A tyrosine stands out from a helix of the target, a CHAT domain-containing protein from an unclassified Cyanobium, and a nearby strand offers its backbone for pairing. The starting design, a 77-residue minibinder, covers both. All structures and effects on binding here are model predictions, and experiments might disagree.

Target sequence: MFGLQRALSVAGARTTLLSLWKVDDAATAYFMQRYYTLLQQGKGRMEALLAVQQEFRTDPPRKEWSDYRFWAAWQLVGDSGPIPSR

Starting binder: MKKVMLMFYRKKKGRIEEGQEIVDEKEAEKRIKELKKKGYKVISFPLLENSPVKLPDFKVLPNDDDDGVQFIFIFPN

Predicted structure:
């Protein structure tokens, strides 16, 4: 998986959320909106990822987004712990 | 004042160009149209006000197997 190796190089020691393949632009925007919202609510990065993936699987805004191609592509690399609050 | 994150990318002769901007909600539609006119695809989402969560950097890499791309969001420590 060439993209994962390059993502690791770019991220260094930081946490990276990456797509293993191209995800539709609208689905990506919604995924990121939900992911960011959950992080703001205090969820950890992995916890938030799993929650948004579950939302896509079971109750997405568009029926076609339940197909695994829209939600299974997202992976975390690096530290996936909770986002520190200020 | 509400803000919108714009993340944009384009493929140009096998090369990827990407960028990100934060704009006022009132300016977002105009800016998106300008970017699309330049050939960019744009991913946009609203930002939560007074959020303590730092914004990620947006990178796009070519996928080895096709004309696709890989989206990469790098969160600061």
């Amino acid at each position: 998986m060439f993209g994962l190796q390059r993502a690791l190089s770019v991220a260094g020691a930081r946490t990276t959320l990456l797509s293993l393949w191209k995800v539709d632009d609208a689905a990506t925007a919604y995924f990121m909106q939900r992911y960011y919202t959950l992080l703001q609510q205090g969820k950890g990065r992995m916890e938030a990822l799993l929650a948004v993936q579950q939302e896509f699987r079971t109750d997405p805004p568009r029926k076609e987004w339940s197909d695994y191609r829209f939600w299974a592509a997202w992976q975390l690399v690096g530290d996936s712990g909770p986002i520190p609050s200020r | 004042m509400k803000k919108v994150m714009l993340m944009f990318y384009r493929k140009k002769k096998g090369r990827i160009e990407e960028g990100q901007e934060i704009v006022d909600e009132k300016e977002a539609e105009k800016r998106i149209k300008e970017l699309k006119k330049k050939g960019y695809k744009v991913i946009s989402f609203p930002l939560l006000e007074n959020s303590p969560v730092k914004l990620p950097d947006f990178k796009v890499l070519p996928n080895d197997d096709d004309d696709g791309v890989q989206f990469i969001f790098i969160f600061p420590n």

Each mutant is compared with the parent sequence, the best design so far. Mutated residues are the binder's, and the residues they contact are the target's.

What does Phe73→Tyr/Pro76→Lys do? Phe73 pairs its backbone with Leu17 and packs on Leu17, Met32 and Trp74, while loop residue Pro76 grazes Arg14 and Arg45. Predicted affinity is higher, and this mutant becomes the parent sequence. Tyr73 keeps the pairing and trades Trp74 for Tyr36, the helix tyrosine; Lys76 only brushes Ala11. The pose shifts, bringing binder Met7 against Tyr36 and binder Lys41 against Asp25, so the gain may come from the overall fit.

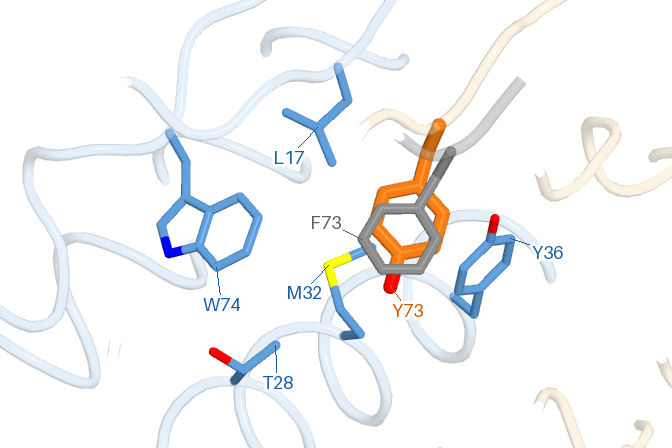
Phe73→Tyr beside target Leu17, Met32, Tyr36 and Trp74, with the old side chain gray, the new one orange and target residues blue. Dashes in these pictures mark polar contacts in a single prediction; only those that persist from model to model count as bonds in the text.

How does Ser44→His/Ser51→Asn fare? Ser44, on a strand, skims Gln33; Ser51, in a loop, packs on Gln40 and hydrogen-bonds to its backbone. The mutant has lower predicted affinity and is dropped. His44 finds no steady partner, and Asn51 loses the hydrogen bond, perhaps because an amide cannot sit as close as a small hydroxyl.

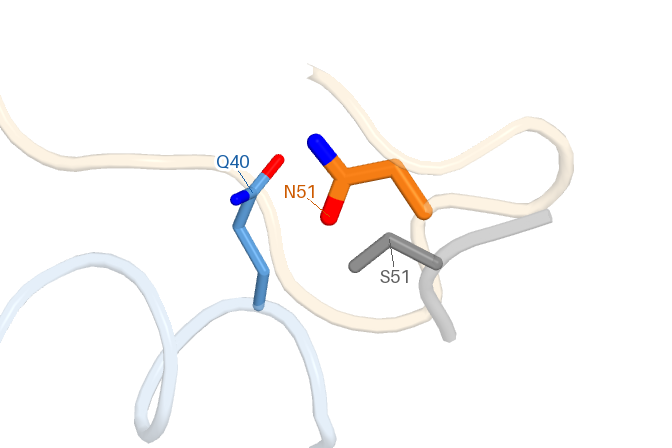
Ser51→Asn beside target Gln40.

What about Ser51→Asn/Val53→Leu? Both original loop residues rest on Gln40. Predicted affinity is much lower. Asn51 again lacks the hydrogen bond, and Leu53 packs on Tyr36 and Leu39 in a shifted pose that takes binder Leu55 off Gln40. The longer side chain may displace the loop.

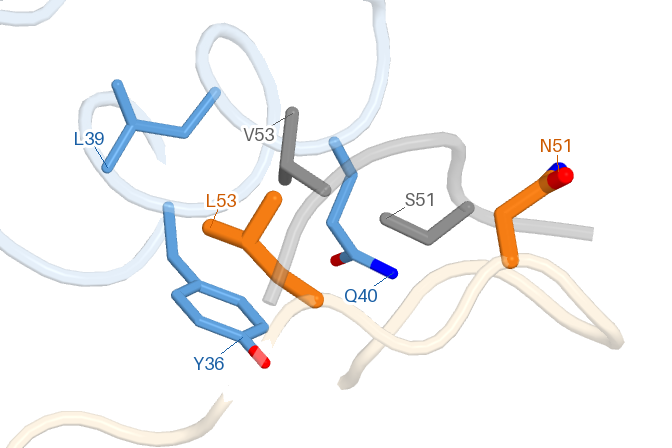
Val53→Leu and Ser51→Asn near target Tyr36, Leu39 and Gln40, with the old binder laid onto the new pose.

What comes of Ser44→Asn/Asn77→Asp? Ser44 lightly touches Gln33, and the terminal Asn77 lightly touches Arg14 and Arg45. Predicted affinity is essentially unchanged, so the parent sequence stays. Asn44 remains marginal, while Asp77 forms a salt bridge with Arg45 and packs on Pro84. A charge pair at a chain end may gain little over contact with water.

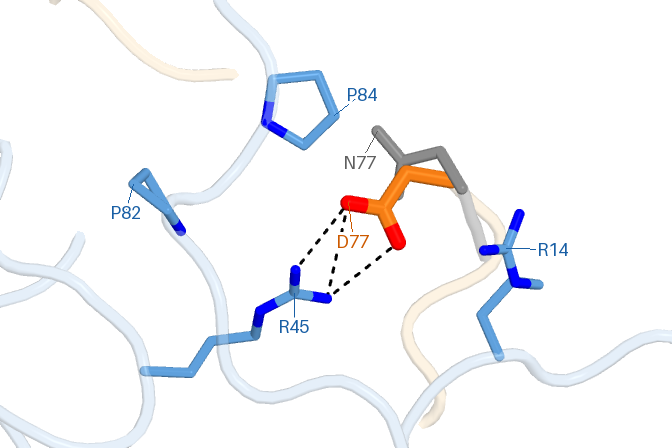
Asn77→Asp near target Arg14, Arg45 and Pro84.

How does the binder respond to Ile43→Met/Ile72→Leu? These strand isoleucines pack on Met32 and on Leu4, Thr16 and Leu18, respectively. The result is a much lower predicted affinity. Met43 moves to Thr28 and Ala29, Leu72 loses Leu18, and binder Phe71 and Tyr73 lose Trp74 and Tyr36. Isoleucine's beta-branched shape suits strands and may hold this packing in place.

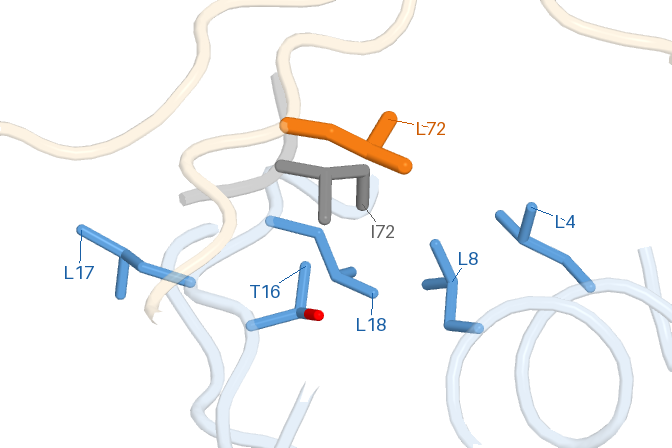
Ile72→Leu near target Leu4, Thr16 and Leu18.

What happens with Leu47→Phe/Val53→Ala? In the loop, Leu47 grazes Gln40 and Val53 packs against it. Predicted affinity ends up much lower. Phe47 adds no real contact, and Ala53 only brushes Leu39. With both larger and smaller replacements appearing in weaker predictions, position 53 may need valine's size.

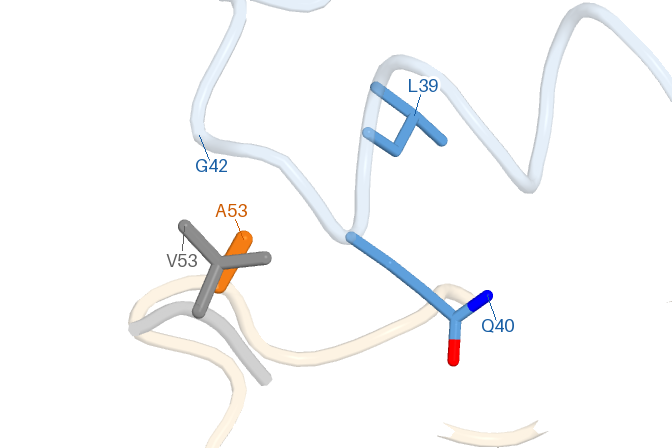
Val53→Ala near target Leu39 and Gln40.

And Phe45→Val/Leu55→Ala? Phe45 lies across Gln33, Tyr36 and Gln40, and Leu55 covers the latter two. This pair gives lower predicted affinity. Val45 reaches only Tyr36, Ala55 makes just a backbone hydrogen bond to it, and binder Ser51 loses its bond to Gln40. The smaller side chains probably leave the helix less well covered.

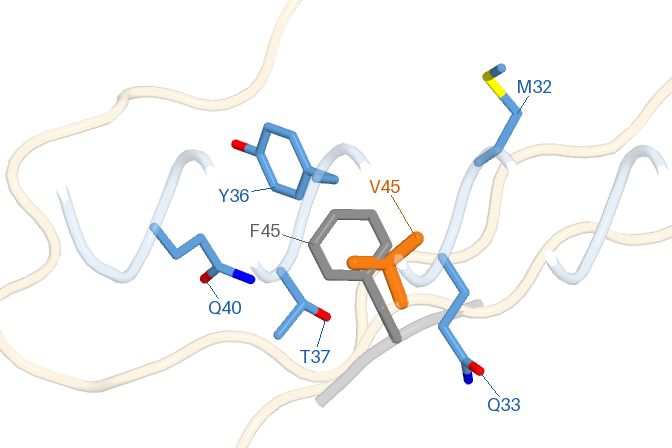
Phe45→Val over target Gln33, Tyr36 and Gln40.

What is the effect of Lys41→His/Val42→Ser? On the binder's strand, Lys41 forms a salt bridge with Asp25, despite the target's Lys22 nearby, and Val42 skims Ala29. Predicted affinity is lower. His41 hydrogen-bonds to Asp25, but a mostly neutral ring is probably a poor substitute for the charge. Ser42, still marginal, may also support the strand less well.

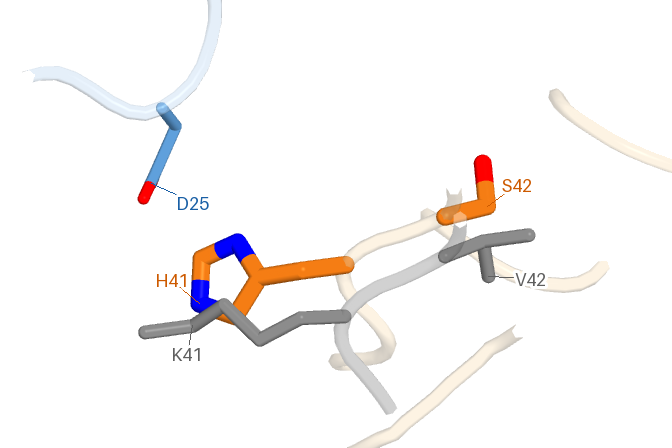
Lys41→His and Val42→Ser near target Asp25.

Where does Met7→Leu/Tyr73→Leu lead? Both strand residues pack on Tyr36, and Tyr73 also meets Leu17 and Met32. With higher predicted affinity, this mutant takes over as the parent sequence. The leucines keep those contacts, Leu73 adds Tyr35, and binder Phe71 gains packing and a hydrogen bond at Ser19. A compact side chain at 73 may let the paired strands settle together, though Leu7 could contribute.

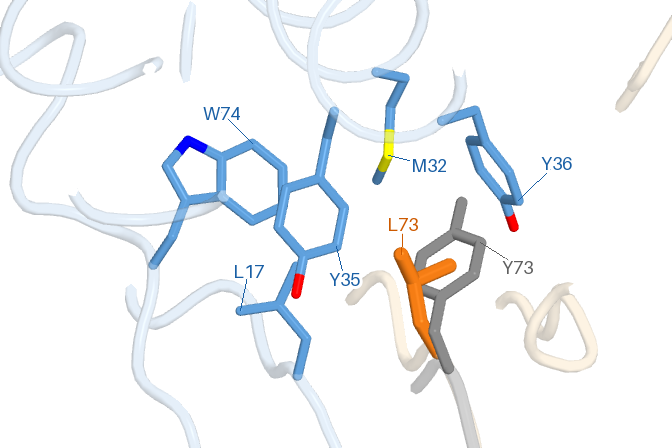
Tyr73→Leu among target Leu17, Met32, Tyr35 and Tyr36.

What follows from Phe45→Met/Leu73→Trp? Phe45 now packs on Gln33 and Tyr36, and Leu73 sits among Leu17, Met32, Tyr35 and Tyr36. Predicted affinity comes out lower. Met45 keeps both partners. Trp73 reaches Trp74 and hydrogen-bonds to Tyr36 but loses Tyr35, and binder Ile43 and Phe71 come off Met32, suggesting that the large ring crowds its neighbors.

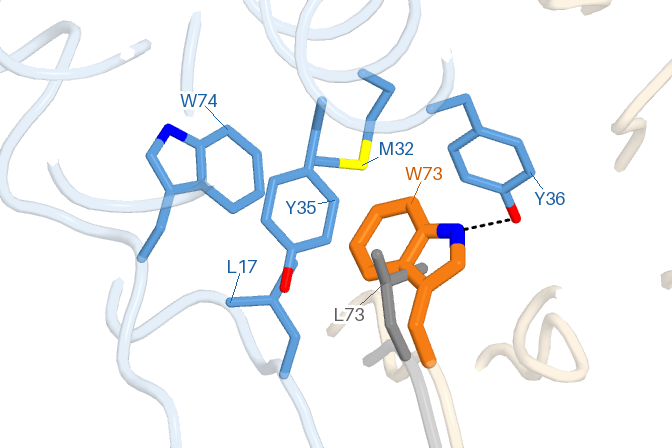
Leu73→Trp among target Leu17, Met32, Tyr35, Tyr36 and Trp74.

How does Leu48→Pro/Lys76→Arg compare? In separate loops, Leu48 packs on Gln40 and bonds to it through its backbone, while Lys76 has no steady contact. The mutant's predicted affinity is lower. Pro48 packs on Thr37 and Gln40, and Arg76 only grazes Ala11 and Arg14. The backbone bonds from binder positions 46 and 48 to Gln40 vanish, plausibly because proline has no amide hydrogen and constrains the loop.

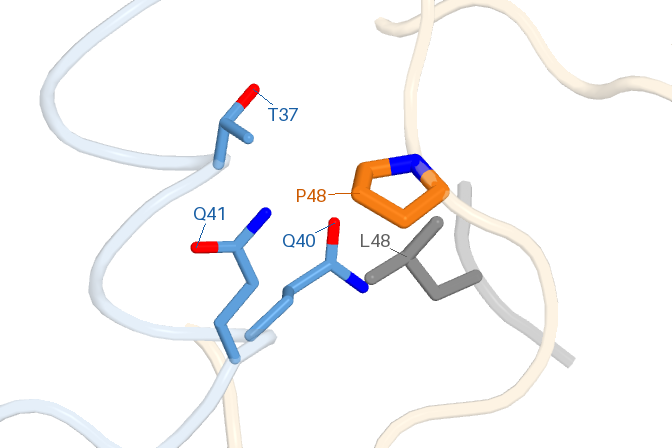
Leu48→Pro near target Thr37, Gln40 and Gln41.

What does Leu55→Lys/Pro56→Ala bring? Both loop residues pack on Tyr36, with Leu55 also on Gln40 and Pro56 on Leu39. Much lower affinity is predicted. Lys55 turns to hydrogen-bond with the backbone of Pro84 and Ser85, and Ala56 hardly reaches Tyr36. Those polar bonds apparently cannot replace the nonpolar cover on the helix.

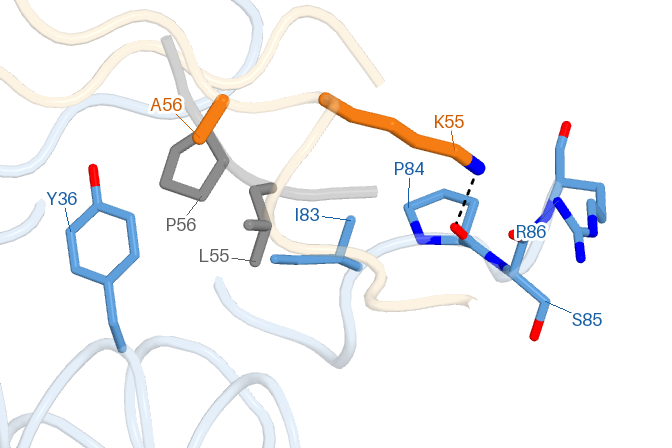
Leu55→Lys and Pro56→Ala near target Tyr36, Pro84 and Ser85, with the old binder laid onto the new pose.

What about Leu48→Ile/Ile74→Ser? Leu48 holds Gln40 by packing and a backbone bond, and strand residue Ile74 packs on Thr16. Predicted affinity is higher, and both mutations are carried forward. Ile48 preserves both interactions, whereas Ser74 only brushes Ala13, Thr15 and Thr16. The contacts do not explain the gain.

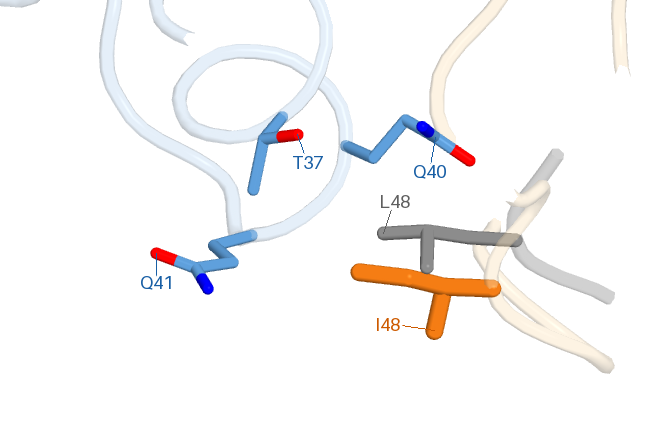
Leu48→Ile near target Thr37, Gln40 and Gln41.

What happens with Lys41→Glu/Leu55→Met? Lys41 pairs with Asp25, and Leu55 spans Tyr36 and Gln40. Together the mutations make predicted affinity much lower. Glu41 puts a negative charge beside Asp25, probably turning attraction into repulsion, and Met55 retains only Tyr36.

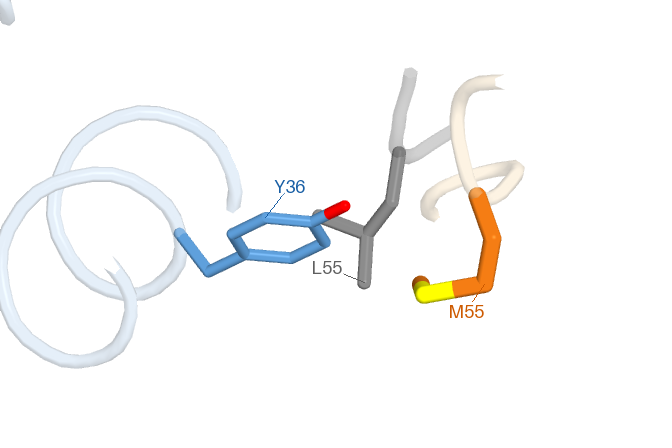
Leu55→Met beside target Tyr36, with the old binder laid onto the new pose.

How does Pro46→Val/Gln70→Arg fare? Pro46's backbone hydrogen-bonds to Gln40, and on another strand Gln70 bonds to the backbone of Ser19. Here predicted affinity is lower. Val46 has no steady contact and Arg70 only skims Ser19 and Leu20. Losing both hydrogen bonds is a likely cause.

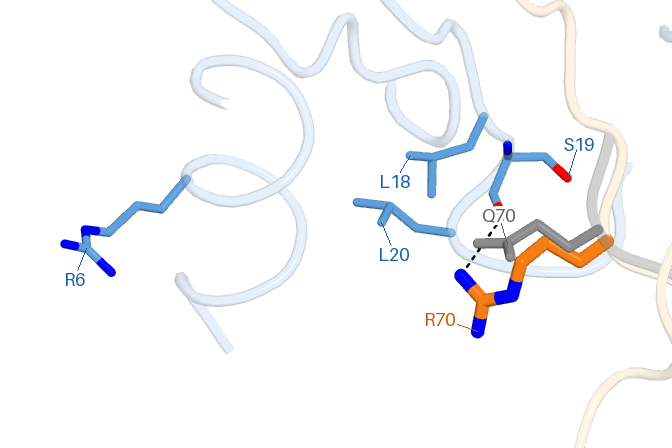
Gln70→Arg near target Ser19 and Leu20.

What comes of Asn63→Ala/Leu73→Tyr? Loop residue Asn63 grazes Trp21, and Leu73 nestles between the target's strand and helix. Predicted affinity is much lower. Ala63 has no steady partner, Tyr73 keeps only its backbone pairing with Leu17, and the pose shifts, breaking binder Phe71's pairing with Ser19. Tyrosine was accommodated earlier, so its fit seems to depend on the surrounding sequence.

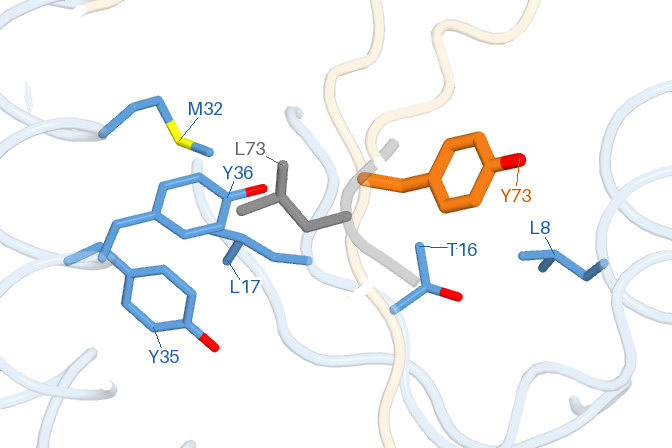
Leu73→Tyr near target Leu17, Met32, Tyr35 and Tyr36.

And Asp64→Asn/Phe71→Trp? Asp64, in a loop, has no steady contact, while Phe71 pairs with Ser19 and packs on Ser19, Thr28, Met32 and Trp74. This mutant shows much lower predicted affinity. Asn64 stays free, Trp71 keeps everything except the packing on Ser19, and binder Ser44 loses a backbone bond to Gln33. Crowding is possible, but such small contact changes hardly explain the drop.

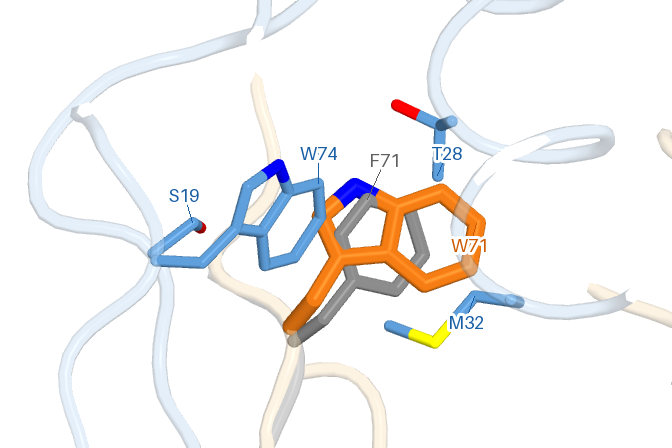
Phe71→Trp among target Ser19, Thr28, Met32 and Trp74.

The best design overall is Met7→Leu/Leu48→Ile/Phe73→Leu/Ile74→Ser/Pro76→Lys, with a confidently modelled interface and much higher predicted affinity than the start.

Final binder: MKKVMLLFYRKKKGRIEEGQEIVDEKEAEKRIKELKKKGYKVISFPLIENSPVKLPDFKVLPNDDDDGVQFILSFKN

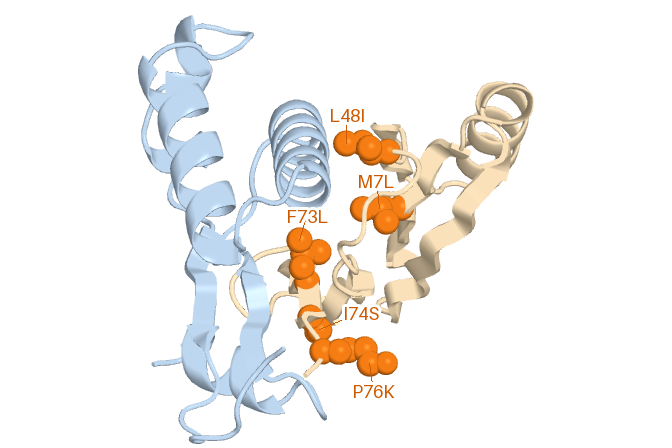
The final complex, with the target pale blue, the binder pale orange and side chains that differ from the start as orange spheres.

What does this target want from a binder? The predictions favor a strand that pairs binder positions 71, 73 and 75 with target Ser19, Leu17 and Thr15, carrying phenylalanine at 71 and 75, isoleucine at 72 and a compact leucine at 73. They favor nonpolar cover for the target's Met32, Tyr36 and Leu39, supplied by binder Leu7, Ile43, Phe45, Val53, Leu55 and Pro56. Around these, binder Pro46, Ile48 and Ser51 hydrogen-bond to target Gln40, binder Gln70 bonds to target Ser19, and a positive residue at 41 meets target Asp25.

Because mutations came in pairs, single-position preferences remain inferences. Still, the predictions argue against bulkier rings at binder positions 71 and 73, resizing Val53, small or charged residues at 55, proline at 48, asparagine at 51 and an acid at 41.